Interviewer: The target is the Xcc1710-like domain-containing protein from Acidithiobacillus, with this sequence: MKLHLQRDAHRNVIHAYGPQGIVIHGENYGQGLLVGAEWLHSPWGPEHADALEFSHFDEVVTRRPDIVLLGTGKHLHFPLELLRALRAAGLAVEVMDTSAACRTYNILLAEDRMVIAALLPPLA

The starting minibinder is: MKEEIRKRIRKILEFYIKLGGTPRGAYLFFLSEMQDAVEDEEKYKNFLEVYEEVGGESSDLREVYEFAKKNKEEFEKLMEEAYKEILQ

This is the structural model for those sequences.
């Protein structure tokens, strides 16, 4: 699925996502990805949601976003103990599969929220 | 029927908030996952499985899904209504 960019060309808007990865500013990211409005880090995280650990979110904690979207890959995973730990550390974290997280990230970015998306690959 | 579906939507959103989600996050999560679920039965089954695993009432999700499949635009209106009720 492709998401059309209609706004500030400097911000990291997710233009498309699918089997090959996530497209931002014409670049395809096939591995895990941390993305915010003006910065991006890839590769990020494990290959699968079952291997997610608190330490994968150290950079996110430091940046103190308004909201964190965790994209768990192709399928929804709800790592309840990890989420509780992240929320106890002060993160407003929401979990989705990666496709849903990509769409939600763009919505929150357009609302001028300080959002960070922590995205496992769409096929993971 | 619309009133019953809206109540079930509200229960689902409130359940997610009790798990630690924000009202806005719960709304966006449920909207986005359901938009995919109504177009992809595999995604629906995965969503239902996870919802049951975390202790959600599966009948609530099942009834909302069946309604949303047939009434996509009305489902989205009811989502907004339930969300606004939570914010009051």
């Amino acid at each position: 699925m492709k998401l059309h960019l209609q706004r500030d060309a400097h911000r990291n808007v997710i233009h498309a996502y699918g089997p090959q990865g996530i497209v931002i500013h014409g670049e395809n990211y096939g591995q895990g990805l941390l993305v915010g409005a003006e910065w991006l880090h890839s590769p990020w995280g494990p290959e699968h949601a079952d291997a997610l650990e608190f330490s994968h979110f150290d950079e996110v904690v430091t940046r103190r976003p308004d909201i964190v979207l965790l994209g768990t890959g192709k399928h929804l995973h709800f790592p309840l103990e990890l989420l509780r730990a992240l929320r106890a550390a002060g993160l407003a974290v929401e979990v989705m599969d990666t496709s849903a997280a990509c769409r939600t990230y763009n919505i929150l970015l357009a609302e001028d929220r300080m959002v960070i998306a922590a995205l496992l690959p769409p096929l993971a | 029927m619309k009133e019953e579906i809206r109540k079930r939507i509200r229960k689902i959103l409130e359940f997610y908030i009790k798990l630690g989600g924000t009202p806005r996050g719960a709304y966006l999560f449920f909207l986005s996952e359901m938009q995919d679920a109504v177009e992809d039965e595999e995604k629906y089954k995965n969503f239902l499985e996870v919802y049951e695993e975390v202790g959600g009432e599966s009948s609530d999700l099942r009834e909302v899904y069946e309604f949303a499949k047939k009434n996509k635009e009305e489902f989205e209106k009811l989502m907004e209504e339930a969300y606004k009720e939570i914010l009051q």

Designer: All the structures and outcomes here are computed predictions, not measurements.

Interviewer: In predicted binding, is the G20A/K43S variant an improvement or a regression over the starting design?

Designer: A large regression. The binder's loop residue G20 makes a backbone hydrogen bond to the target's R87, and K43, in helix 3, forms a salt bridge with the target's D97. Both go, as does the bond from binder T22's side chain to target E94. Alanine may crowd the loop, and serine has no charge to pair with D97, but either could be responsible.

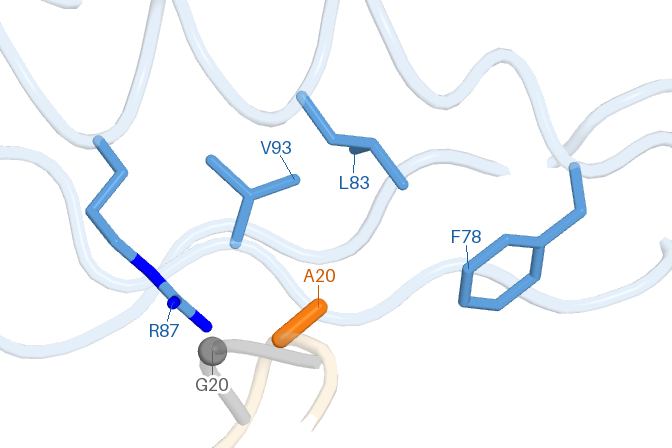
G20A beside target F78, L83, R87 and V93, with the old side chain gray, the new one orange and the target's residues blue. Only one of the repeated predictions is pictured each time, with dashes for its possible hydrogen bonds; some don't hold up in repeat predictions, and the text doesn't count them.

Interviewer: Is Y16W/D36Y predicted to bind more strongly?

Designer: No, it appears to bind far more weakly. In helix 1, tryptophan rests against target F78 as tyrosine does. In helix 2, Y36 trades a salt bridge with target R103 for hydrogen bonds to target Y17 and R103 and some packing, while binder S32 leaves target A100. The new contacts may not repay the lost charge pair.

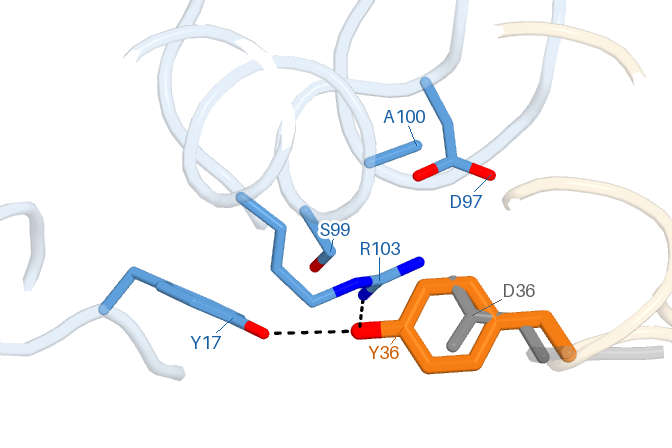
D36Y with target Y17, D97, S99, A100 and R103.

Interviewer: Does G25N bind more tightly in the model?

Designer: No, far less tightly. G25, in helix 2, only grazes target E94. Asparagine hydrogen-bonds to it and reaches target I67, but the loop loses two bonds: G20 to target R87, and T22's side chain to E94. I infer that the added bulk displaces the loop.

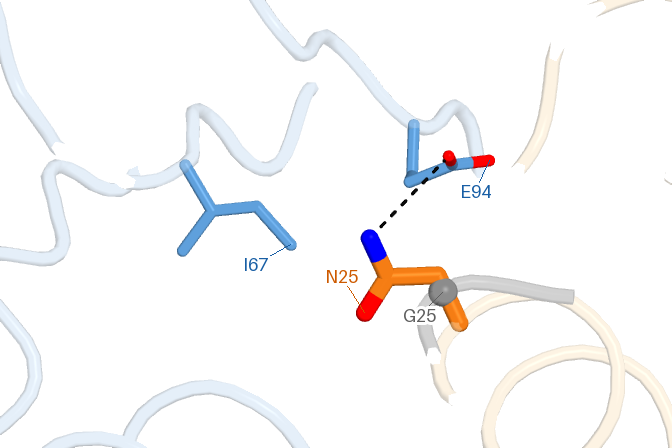
G25N with target I67 and E94.

Interviewer: Is Q35E a predicted improvement or a regression?

Designer: An improvement. Q35, in helix 2, has no lasting contact with the target. Glutamate is similar in size but negatively charged, and forms a salt bridge with target R103, which probably explains the gain. This variant becomes the template, the design that further replacements build on.

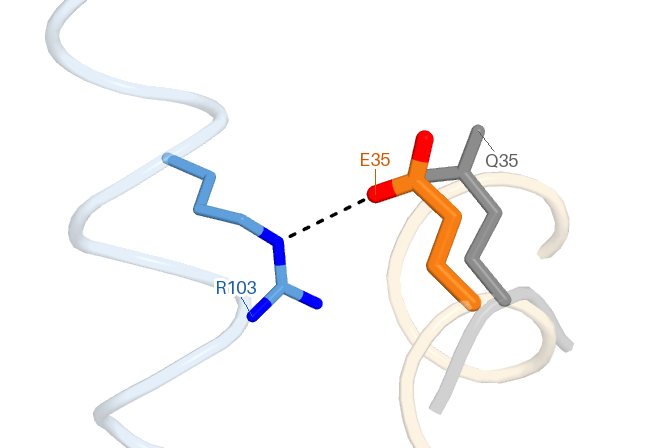
Q35E with target R103.

Interviewer: Is L28K/E35A expected to bind more strongly than the template?

Designer: No, much more weakly, and the model cannot place it reliably. In the template, L28 of helix 2 lies against target T104 and L108. Lysine would bring a charge to that largely nonpolar patch, while alanine removes the E35 salt bridge. Both could contribute.

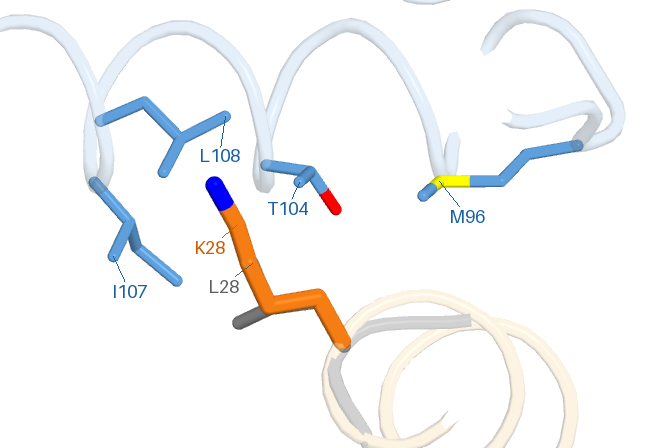
L28K, overlaid on the template's pose, with target M96, T104, I107 and L108.

Interviewer: Does the model have T22V/D36L binding more tightly?

Designer: No, less tightly. Valine keeps the backbone bond to target E94 but lacks the hydroxyl for a second one. Leucine packs against target S99, A100 and R103, ending the like-charge clash with target D97 but also the salt bridge with R103. Binder R24 also ends up near target R113, another positive charge. The lost polar pairings may outweigh the packing.

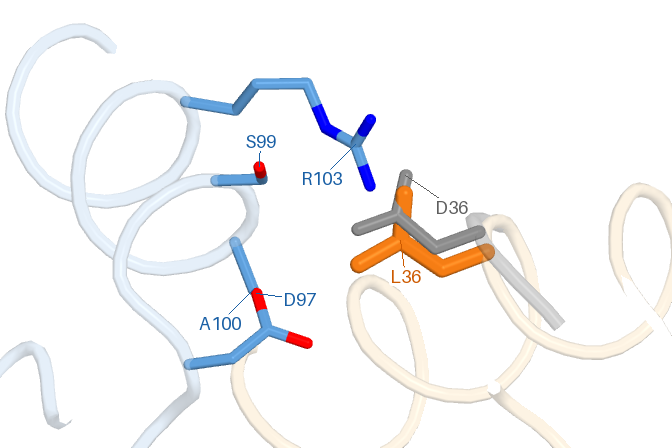
D36L with target D97, S99, A100 and R103.

Interviewer: How does R24S/E33K compare in predicted binding?

Designer: It is a large regression, with no dependable binding position. In the template's helix 2, R24 pairs with target E111, and E33 hydrogen-bonds to the backbone of target D97 despite their like charges. Lysine might seem a better neighbour for D97, but it cannot accept a hydrogen bond, and serine gives up the salt bridge. I can't separate the two effects.

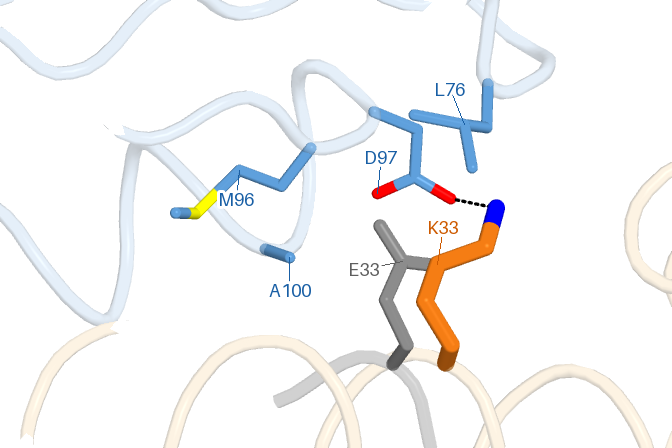
E33K with target L76, M96, D97 and A100.

Interviewer: Is T22S/F47L predicted to bind more strongly?

Designer: Yes, it appears to. Serine retains the hydroxyl and both hydrogen bonds to target E94. In helix 3, leucine makes less contact with target L76 than phenylalanine does, so the contacts don't explain the gain. Both replacements join Q35E in the template.

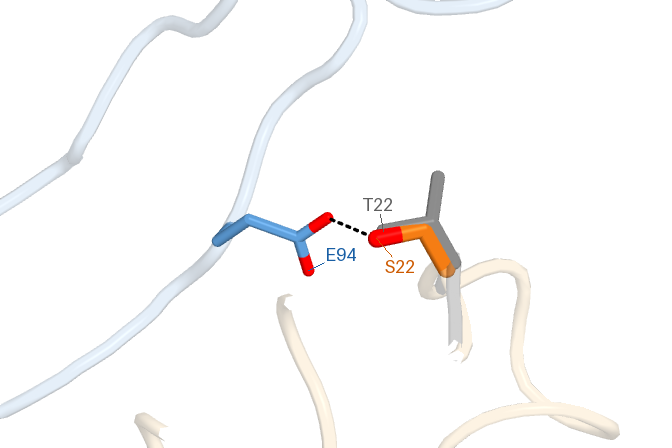
T22S with target E94.

Interviewer: Does F29Y/E33I bind more tightly in the prediction?

Designer: No, far less tightly, and its placement is uncertain. The template's F29, in helix 2, sits against target L76 and M96, where an added hydroxyl may be unwelcome. Isoleucine cannot make E33's side-chain bond to the backbone of target D97. Either might unsettle the interface.

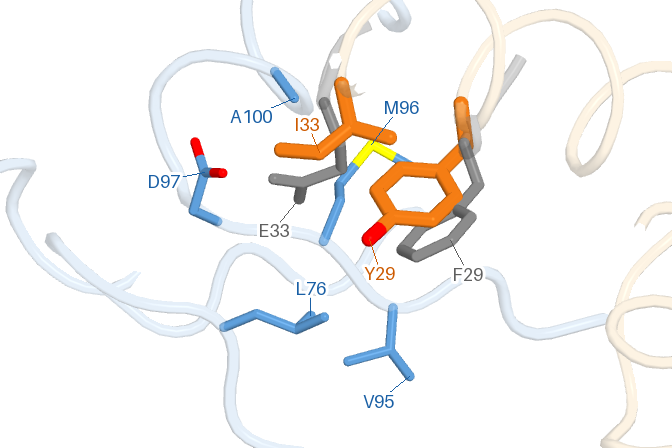
F29Y/E33I with target L76, V95, M96, D97 and A100.

Interviewer: Is F29Y/N46T an improvement or a regression in the model?

Designer: A large regression. Y29 still packs against target L76 and M96, and adds V95. In helix 3, the shorter threonine loses N46's hydrogen bond to the L76 backbone and most of its contact with target H75. The template's bonds from Y16 to target E94 and V95 also go, as does the E35 salt bridge. That suggests a wider shift, though I can't pin it on tyrosine alone.

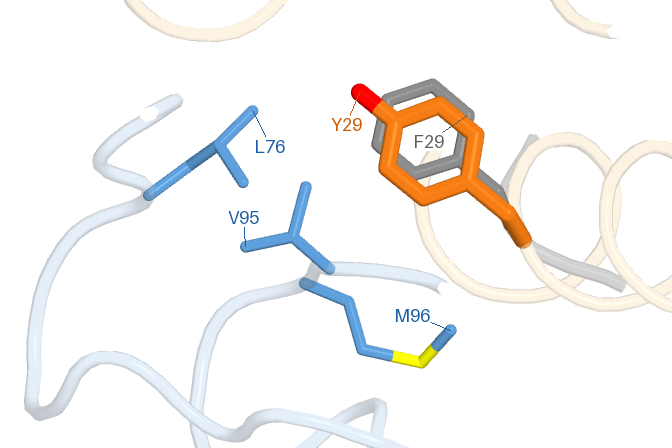
F29Y with target L76, V95 and M96.

Interviewer: Is R24Y/S32M expected to bind more strongly?

Designer: Yes, it looks stronger. Tyrosine swaps the salt bridge with target E111 for a hydrogen bond, and lies against target L108, E111 and R113. Methionine, also in helix 2, gives up serine's bond to target T104 but extends the packing from target A100 to R103 and I107. Binder F29 also reaches target F78. Broader packing may be the reason, and both replacements enter the template.

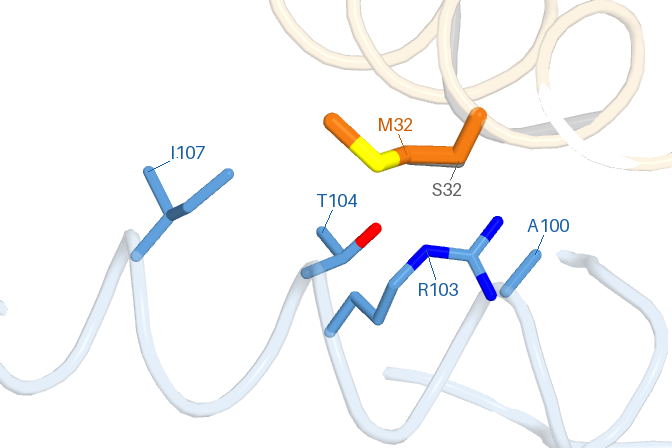
S32M with target A100, R103, T104 and I107.

Interviewer: On this template, does G25N give tighter predicted binding?

Designer: No, much weaker again. Asparagine gains the same contacts with target I67 and E94, but binder Y16 loses its bonds to E94 and V95, and S22 its backbone bond to E94. In both settings, one new hydrogen bond appears to come at the expense of several nearby.

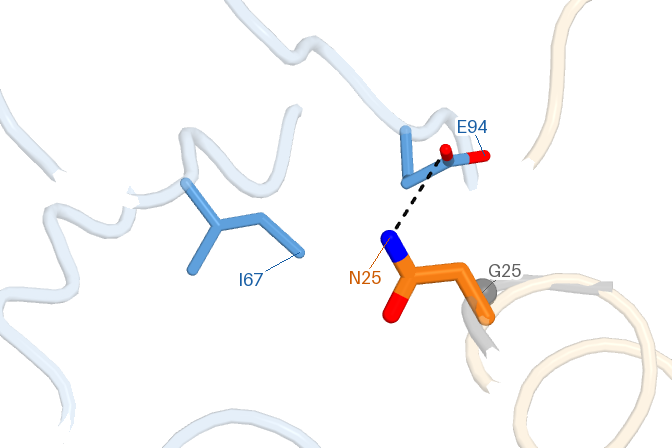
G25N with target I67 and E94.

Interviewer: Is Y16W/F29I a computed improvement or a regression?

Designer: A large regression. Tryptophan stays against target F78 but loses tyrosine's hydrogen bonds to target E94 and the V95 backbone. Isoleucine keeps target M96 and touches E94, but loses L76 and F78. The missing hydroxyl and the missing ring are both plausible causes.

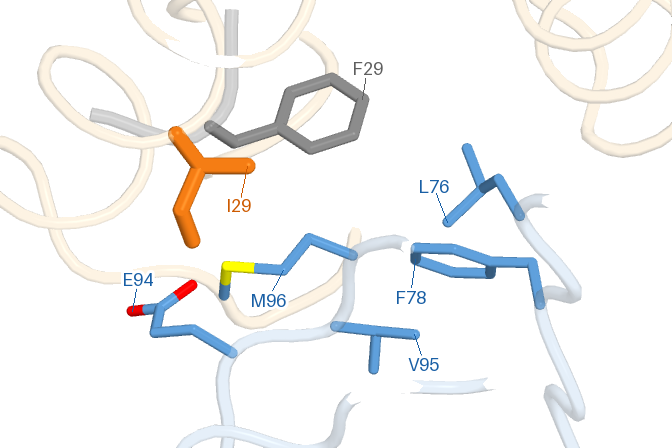
F29I with target L76, F78, E94, V95 and M96.

Interviewer: Is Y24R/E42D predicted to bind more strongly?

Designer: No, it appears comparable. Arginine restores the salt bridge with target E111 in place of tyrosine's packing and hydrogen bond. In helix 3, the shorter aspartate loses E42's bond to target H75. Unless the effects cancel, position 24 accepts either residue and that H75 bond matters little. The template stays as it is.

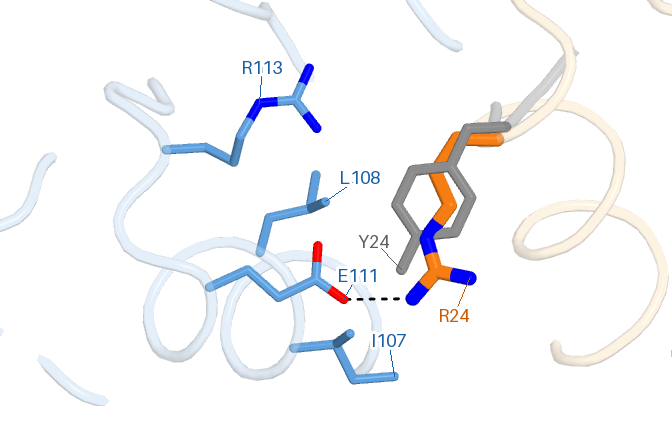
Y24R with target I107, L108, E111 and R113.

Interviewer: Does the model have Y16N/E35W binding more tightly?

Designer: No, less tightly. Asparagine makes no stable contact, forfeiting Y16's packing on target F78 and both its hydrogen bonds. Tryptophan leans on target R103 but cannot form a salt bridge, and binder F29 shifts from target F78 to V95. Either replacement could account for the drop.

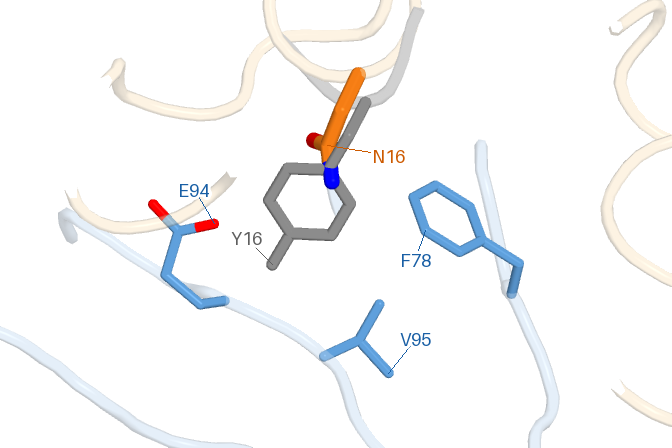
Y16N with target F78, E94 and V95.

Interviewer: Is M32A an improvement or a regression in predicted binding?

Designer: Neither; it performs on par. Alanine keeps the contact with target A100 and the backbone bond to target R103, and loses the packing against R103 and I107. Methionine's extra reach therefore seems dispensable, which cautions against crediting it for the R24Y/S32M gain. The template keeps M32.

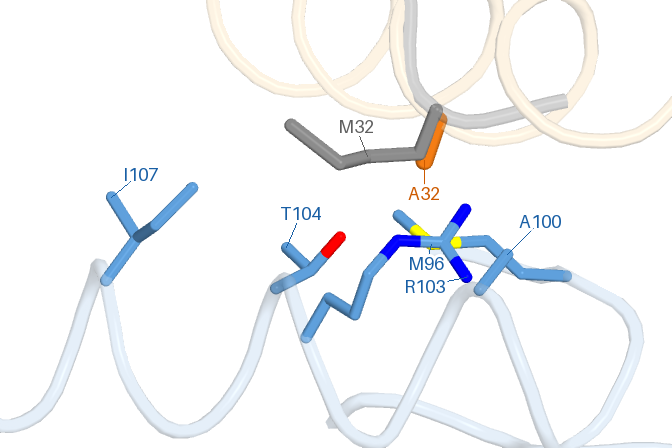
M32A with target M96, A100, R103, T104 and I107.

Interviewer: Which design comes out best overall?

Designer: The one carrying T22S/R24Y/S32M/Q35E/F47L. It has a confidently modelled interface and is predicted to bind far better than the start. Its sequence is: MKEEIRKRIRKILEFYIKLGGSPYGAYLFFLMEMEDAVEDEEKYKNLLEVYEEVGGESSDLREVYEFAKKNKEEFEKLMEEAYKEILQ

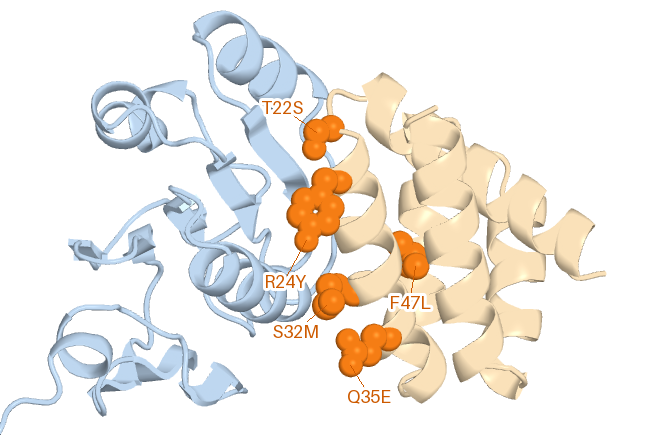
The whole final complex, with the target pale blue, the binder pale orange and the side chains that differ from the start as orange spheres.

Interviewer: What does this target want from a binder?

Designer: The predictions favor nonpolar packing bordered by specific polar contacts. Binder Y16, L19, F29, V50 and V54 cover the target's patch of L76, F78 and M96, while L28 covers target T104 and L108. Tyrosine looks best suited to position 16, where it also hydrogen-bonds, and phenylalanine to 29.

Around that core, they favor acidic side chains at binder positions 35 and 36 for target R103, and a small hydroxyl residue at 22 for target E94. They also favor keeping G20, E33, K43 and N46 with their polar contacts. Position 24 seems to take tyrosine or arginine opposite target E111, and 32 takes methionine or alanine.

The clearest things to avoid are asparagine in place of G25 and loss of the charge at 35, since those positions are each changed alone; the other preferences mostly rest on paired replacements. The predictions also argue against a charge at 28, and against giving up existing hydrogen bonds or salt bridges around target E94 and R103 merely to add packing.